User: Which surface of this bacterial DinB family protein does the nanobody cover?

Target: MNLHTSPIVQLMAHKKWMDIGLYDALQSPAYASKPDAIQQALYWLNHIHIVDQIFRSHMLGQPHSFTSTESSSFPPLTELRREAEALDDWLFQYAQELDAAAGEIINFVFTDGDHGCMSRSQMLMHLASHGLYHISVTTHELILQGLPTPPLLLTTCLNNEAKVEIAR

Starting nanobody: QVQLVESGGGLVQAGGSLRLSCGASGTIEKFPLMGWYRQASGKQRELVASISIVGSTNYADSVKGRFTISRDNAKNTVYLQMNSLKPEDTAVYYCKAEKHGDKGVKNYWGQGTQVTVSS

Predicted complex (target, then binder):
């Protein structure tokens, strides 16, 4: 992805980069003796993944079966990671393929029953900001426990992409 | 409807102890964050203690070492053990729970329980 890619596509790339960074950290040796920290982080990563799936359904005009975005039961780390990265890839490609449909307003229902009304681009912006919020809070909690955490800032993500593009 | 119900307040002499409880009803969802706030007459509501779903705690400086927050996730209940109580701890104590949904963060508040510490 180059520096002139659309802002929404860049946010989806940043979202995936943050997810990968946290999953990588949780699988590192520093976490081998920290199952409670891993469990807490997986709780929020699963929450993000549930919300992503709900909004994918809204963007596709399809029903979904989620009655809550909270679950204390979630897949093992490696399975959740695989599913989350696949959905992050779908969101990235979806953002790339949006054109005149980006501004189309979609009516939907939140899991608490309230009415929602958003454009496709607003939904993608929400998923980017929602992911950032929960990962930021989660990584701060891990920092307070003295555990290593990934970088999260968009500027760091973009600088890494610029270095990769130059080296190619 | 989610409802938070506090109990355990009352009148106690300085140096005494109280244990507050707050149970959540109207939902089976576990709350990522639960906590206690207090409001003394004429003052703003302030954080006393909070506890995450994995047991990570945060305390106001004024209560560190005297108060202990805990939670029972199976019962969706949060507790505040208050030891070495001082007259300045007198306030209405409110339970708070945070729920995180597809629409954003939702905060739930209890109705409050009075704690009065006599000198």
């Amino acid at each position: 992805m180059n520096l002139h890619t659309s802002p929404i596509v860049q946010l989806m790339a940043h979202k995936k980069w943050m997810d990968i960074g946290l999953y990588d950290a949780l699988q590192s040796p520093a976490y081998a003796s920290k199952p409670d920290a891993i469990q807490q982080a997986l709780y929020w990563l699963n929450h993000i993944h549930i919300v992503d799936q709900i909004f994918r359904s809204h963007m596709l005009g399809q029903p979904h079966s989620f009655t809550s975005t909270e679950s204390s039961s979630f897949p093992p780390l490696t399975e959740l990671r695989r599913e989350a990265e696949a959905l992050d890839d779908w969101l990235f490609q979806y953002a790339q393929e949006l054109d005149a449909a980006a501004g189309e307003i979609i009516n939907f229902v939140f899991t608490d029953g309230d009415h929602g009304c958003m454009s496709r681009s607003q939904m993608l912006m929400h998923l980017a900001s929602h992911g950032l919020y929960h990962i930021s809070v989660t990584t701060h909690e891990l920092i307070l426990q003295g555990l290593p955490t990934p970088p999260l800032l968009l500027t760091t993500c973009l600088n890494n992409e610029a270095k990769v593009e130059i080296a190619r | 409807q989610v409802q938070l119900v506090e109990s355990g307040g009352g009148l106690v002499q300085a140096g005494g102890s109280l244990r507050l409880s707050c149970g959540a009803s109207g939902t089976i969802e576990k709350f990522p964050l639960m906590g206690w706030y207090r409001q003394a007459s004429g003052k703003q509501r302030e954080l006393v203690a909070s506890i995450s779903i994995v047991g990570s705690t945060n305390y106001a400086d004024s209560v560190k070492g005297r108060f202990t927050i805990s939670r029972d996730n199976a019962k969706n209940t949060v507790y505040l053990q208050m030891n070495s109580l001082k007259p300045e701890d007198t306030a209405v104590y409110y339970c708070k729970a945070e729920k995180h949904g597809d629409k954003g963060v939702k905060n739930y508040w209890g109705q409050g329980t009075q704690v009065t510490v006599s000198s």

Reply: It covers a helical face carrying the target's Q40, Y43 and W44, the loop around E70, and a patch including F110, T111 and D112. Numbering runs sequentially along each chain, without an antibody scheme. Every structure and outcome here is a computed prediction, with no experiment behind it.

User: Each step edits the parent, the best nanobody so far. What does H100P in CDR3 do?

Reply: It is predicted to bind worse. Histidine lies against the target's W44, Y133 and H134, and its backbone hydrogen-bonds to T69 and E70. Proline lacks both an aromatic ring and a backbone NH, which may matter, but the variant cannot be placed reliably.

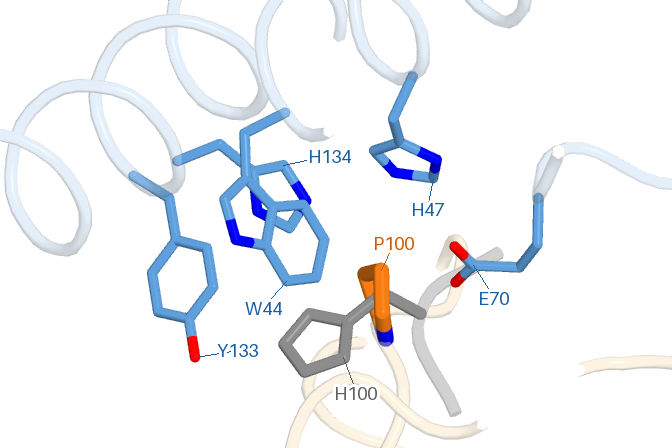
H100P, overlaid on the parent's pose near W44 and H134, with the old side chain gray, the new one orange and target residues blue. Here and below, any dashes link polar atoms that lie close in one sampled model; the text follows the consensus of the predictions, so the two can differ.

User: What about S52L in CDR2?

Reply: Predicted affinity rises, and this becomes the parent. Serine has no consistent contact, whereas leucine reaches the target's Q40, Y43 and W44, probably covering exposed aromatic surface. The binder's V54 also meets Q39 and its S56 bonds to the backbone of D36, though H100 loses its hydrogen bond to E70.

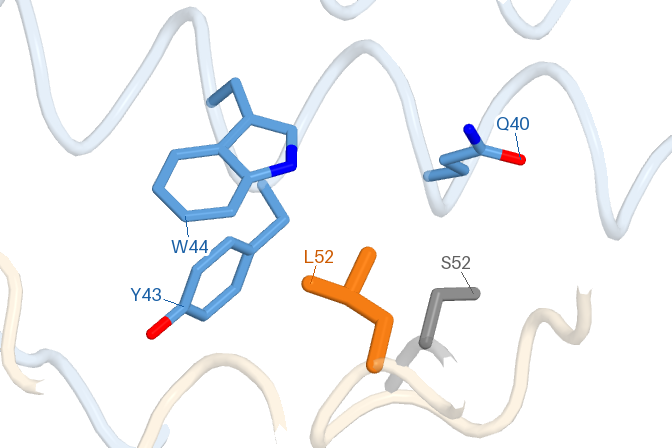
S52L beside the target's Q40, Y43 and W44.

User: And L52V?

Reply: That is predicted to bind far more weakly. Of leucine's partners, valine only grazes the target's W44, and the binder's S56 loses its bond to D36. Valine is hydrophobic too, but seems too short.

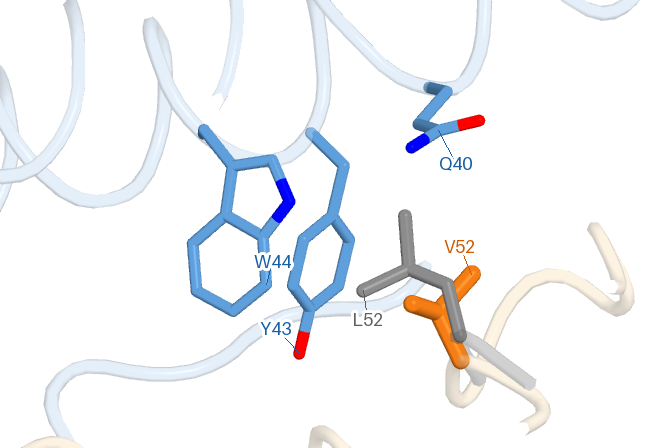
L52V with the target's Q40, Y43 and W44.

User: How does D102P in CDR3 fare?

Reply: Predicted affinity falls sharply. Aspartate nestles against the target's T69, F110 and T111, hydrogen-bonding to the side chain and backbone of T111. Proline has no polar side chain to do that, a plausible cause, although its binding geometry is uncertain.

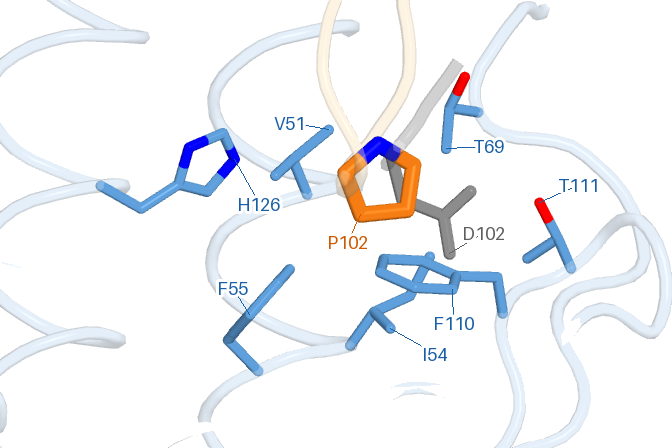
D102P near the target's T69, F110 and T111.

User: What happens with P32G in CDR1?

Reply: The design is predicted to bind much more tightly and becomes the parent, keeping L52. Proline's contacts with the target's Y43 and W44 give way to a backbone hydrogen bond to E70. In CDR2, I53 reaches the target's S72, while V54 touches F74 and gains a backbone bond to Q39. Removing the rigid ring may let both loops settle.

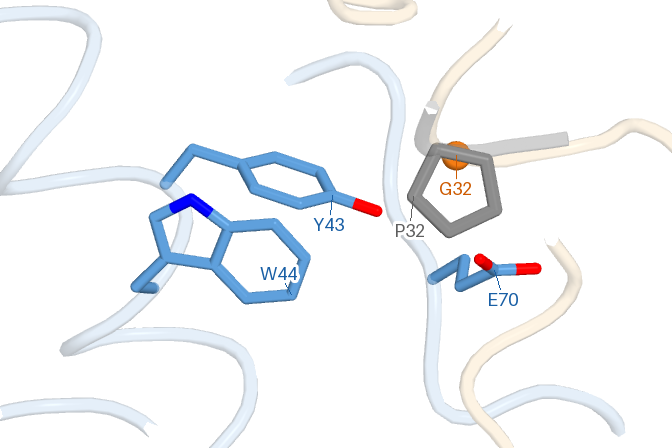
P32G beside the target's Y43, W44 and E70.

User: What does V54A do in CDR2?

Reply: Predicted affinity is about the same, so the parent stays. Alanine keeps the target's Y43 and S72 but lets go of Q39 and F74, and the binder's S56 loses bonds to Q39 and Q40. The contacts don't explain why this costs so little.

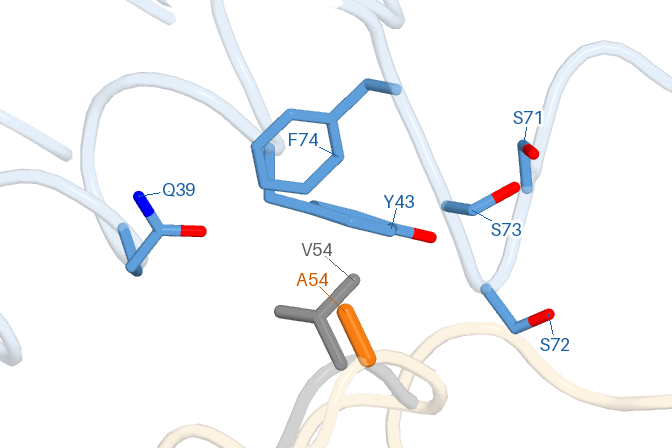
V54A among the target's Q39, Y43, S72 and F74.

User: And G32K?

Reply: It is predicted to bind far worse. Glycine bonds to the target's E70 through its backbone, while the lysine variant has no dependable placement. A positive charge might seem to suit that glutamate, but the long side chain may not fit.

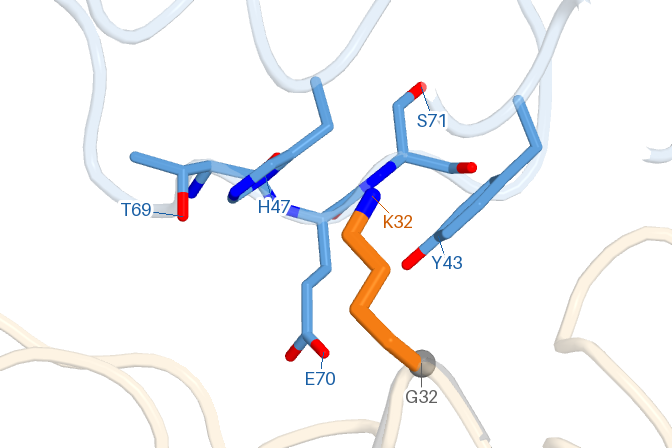
G32K, overlaid on the parent's pose near the target's Y43, H47 and E70.

User: What does L52V do with G32 present?

Reply: Predicted affinity again drops steeply. Valine touches the target's Y43 and W44 this time, but misses Q40. The binder's V54 loses F74 and its bond to Q39, as S56 loses its own bond to Q39. Leucine's reach may help seat all of CDR2.

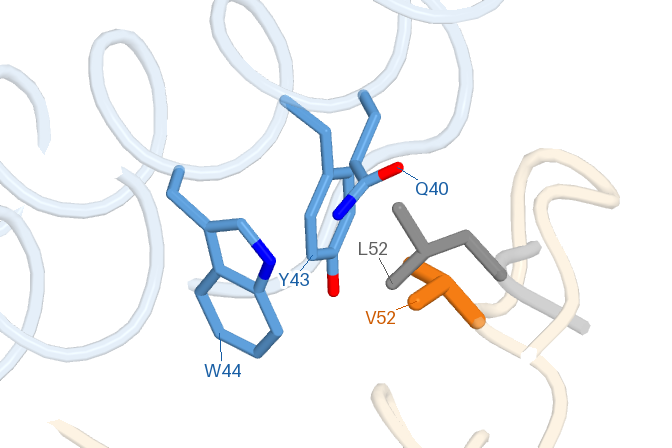
L52V in the G32 parent, with the target's Q40, Y43 and W44.

User: How about V54T?

Reply: Predicted binding is essentially unchanged, and valine stays. Threonine, similar in shape, keeps the target's Y43, S72 and F74 but loses Q39. The binder's S56 gives up bonds to Q39 and Q40, while its T57 gains a backbone bond to Q40. This position seems tolerant of small side chains.

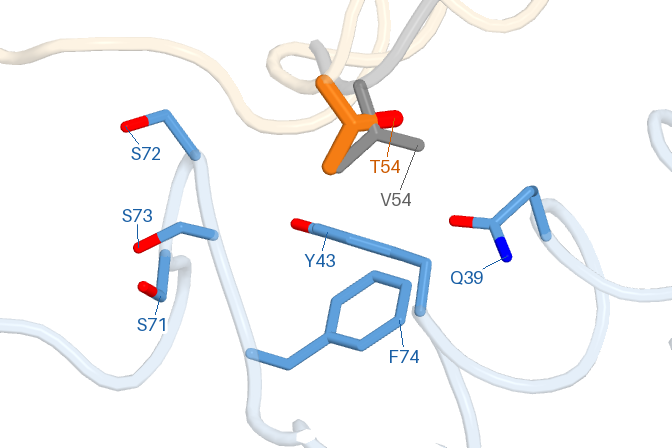
V54T among the target's Q39, Y43, S72 and F74.

User: What about D102F?

Reply: This variant is predicted to bind much more weakly. Phenylalanine cannot supply aspartate's hydrogen bonds to the target's T111, and no trustworthy arrangement emerges. Together with proline, it suggests the site needs a compact polar group despite the nearby F110.

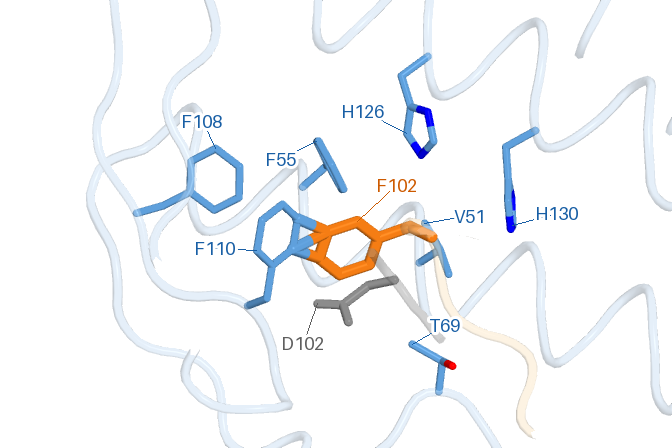
D102F near the target's T69, F110 and H126.

User: And H100W?

Reply: Predicted affinity holds about level, so histidine stays. Tryptophan preserves the contacts with the target's W44 and H134 and the backbone bonds to T69 and E70, which histidine makes in this parent. It also leans on E70 and Y133, without evident benefit.

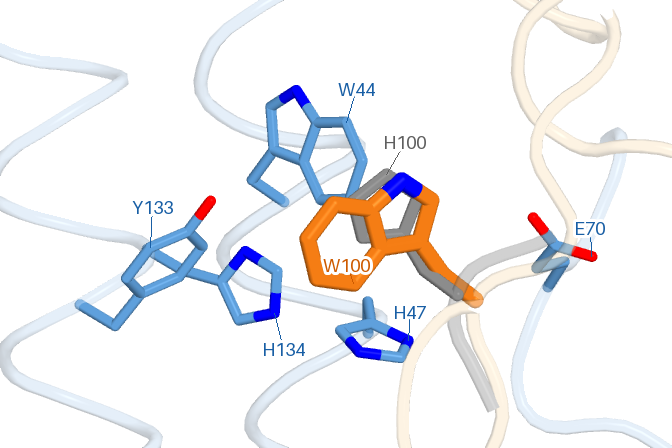
H100W with the target's W44, E70, Y133 and H134.

User: What does S56R do in CDR2?

Reply: It is predicted to bind much worse. Serine hydrogen-bonds to the target's Q39 and the backbones of D36 and Q40; arginine engages only Q40. The binder's V54 also loses F74 and its bond to Q39. The bulkier side chain probably keeps the loop from sitting close to the helix.

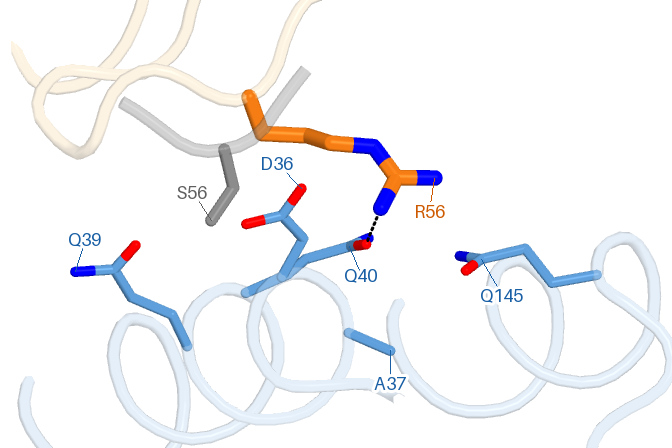
S56R beside the target's D36, Q39 and Q40.

User: How does H100F compare?

Reply: Predicted affinity falls. Phenylalanine retains the target's W44 and H134 and the backbone bonds to T69 and E70, and adds side-chain contact with E70. Nothing in these contacts accounts for the decline.

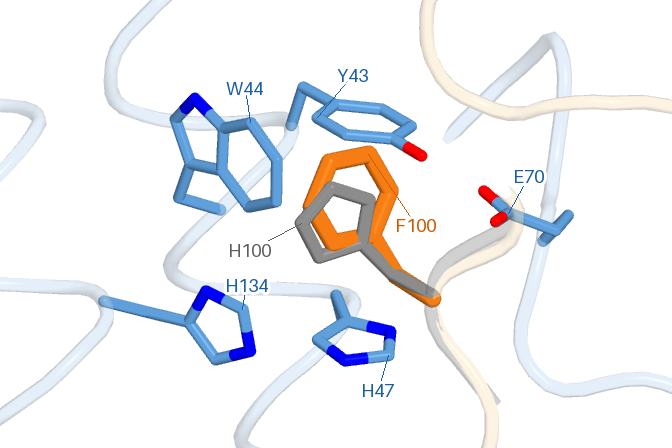
H100F with the target's W44, E70 and H134.

User: And H100Y?

Reply: Tyrosine is also predicted to bind more weakly. It makes phenylalanine's contacts, and the binder's S56 loses its bond to the target's Q39. Histidine and tryptophan share a ring NH that these two lack, which might matter, though no bond from it appears.

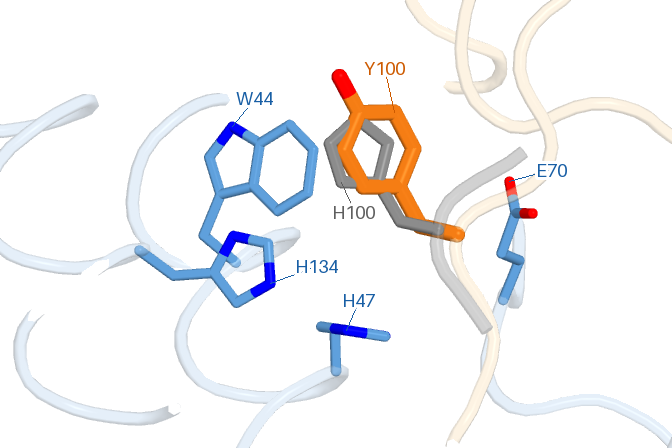
H100Y with the target's W44, E70 and H134.

User: What happens with G32D?

Reply: The design is predicted to bind better and becomes the parent. Glycine's backbone bond to the target's E70 goes, but aspartate hydrogen-bonds to Y43 and rests against Y43 and W44. The binder's K30 gains contact with E70, while I53 loses S72 and H100 loses its bond to E70. A short polar side chain seemingly repays those losses by engaging the tyrosine.

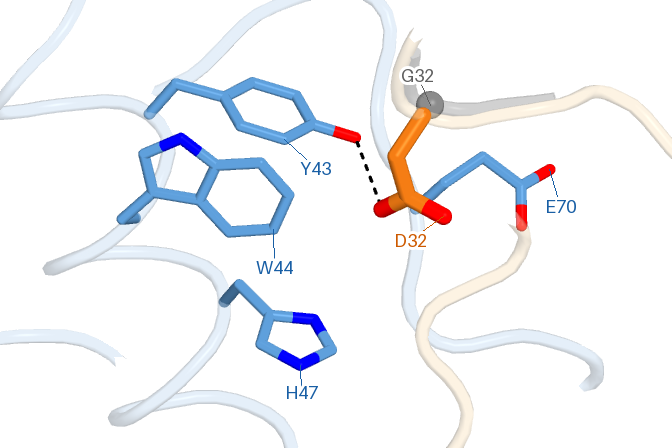
G32D beside the target's Y43, W44 and E70.

User: And L52F?

Reply: Predicted affinity falls a long way. Phenylalanine keeps the target's Q40 and W44 but loses Y43. The binder's V54 loses F74 and its bond to Q39, and K30 leaves E70. New links from I53 to E70 and S56 to Q40 don't compensate. The rigid ring probably fits less well than leucine.

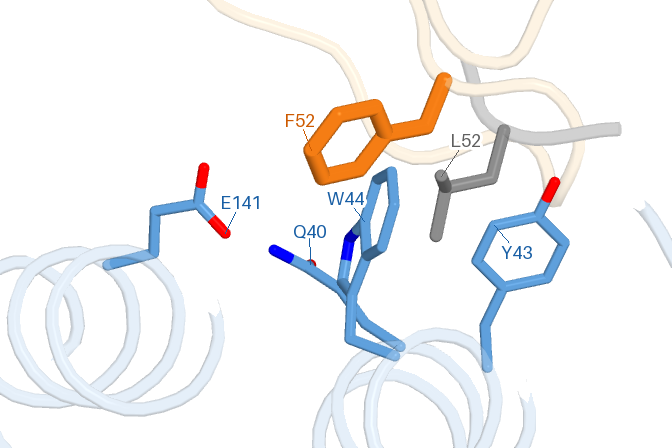
L52F with the target's Q40, Y43 and W44.

User: Which design comes out best, and what does this target want?

Reply: The best carries S52L and P32D, the latter reached through glycine. It is predicted to bind far better than the start, with a confidently modelled interface.

Best nanobody: QVQLVESGGGLVQAGGSLRLSCGASGTIEKFDLMGWYRQASGKQRELVASILIVGSTNYADSVKGRFTISRDNAKNTVYLQMNSLKPEDTAVYYCKAEKHGDKGVKNYWGQGTQVTVSS

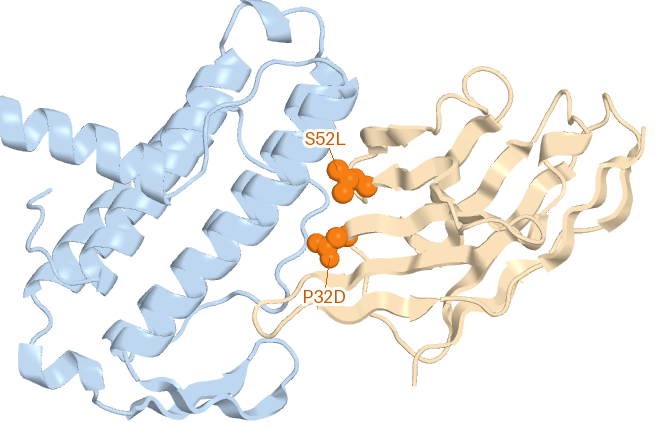
The final complex, target pale blue and binder pale orange, with side chains that differ from the start as orange spheres.

The predictions favor covering the target's Q40, Y43 and W44 with leucine at binder position 52, where valine and phenylalanine are costly. At 32 they favor aspartate bonding to Y43, then glycine, over proline or lysine. Serine suits 56, close to the target's Q39, and arginine does not. Position 54 accepts valine, alanine or threonine.

In CDR3, they favor histidine or tryptophan at 100, against the target's W44 and H134, over phenylalanine, tyrosine or proline. At 102 they favor aspartate bonding to T111, with proline and phenylalanine best avoided. The binder's K99, K103 and K106 form modelled salt bridges with the target's acidic E70, D112 and D114, though no step tests these lysines.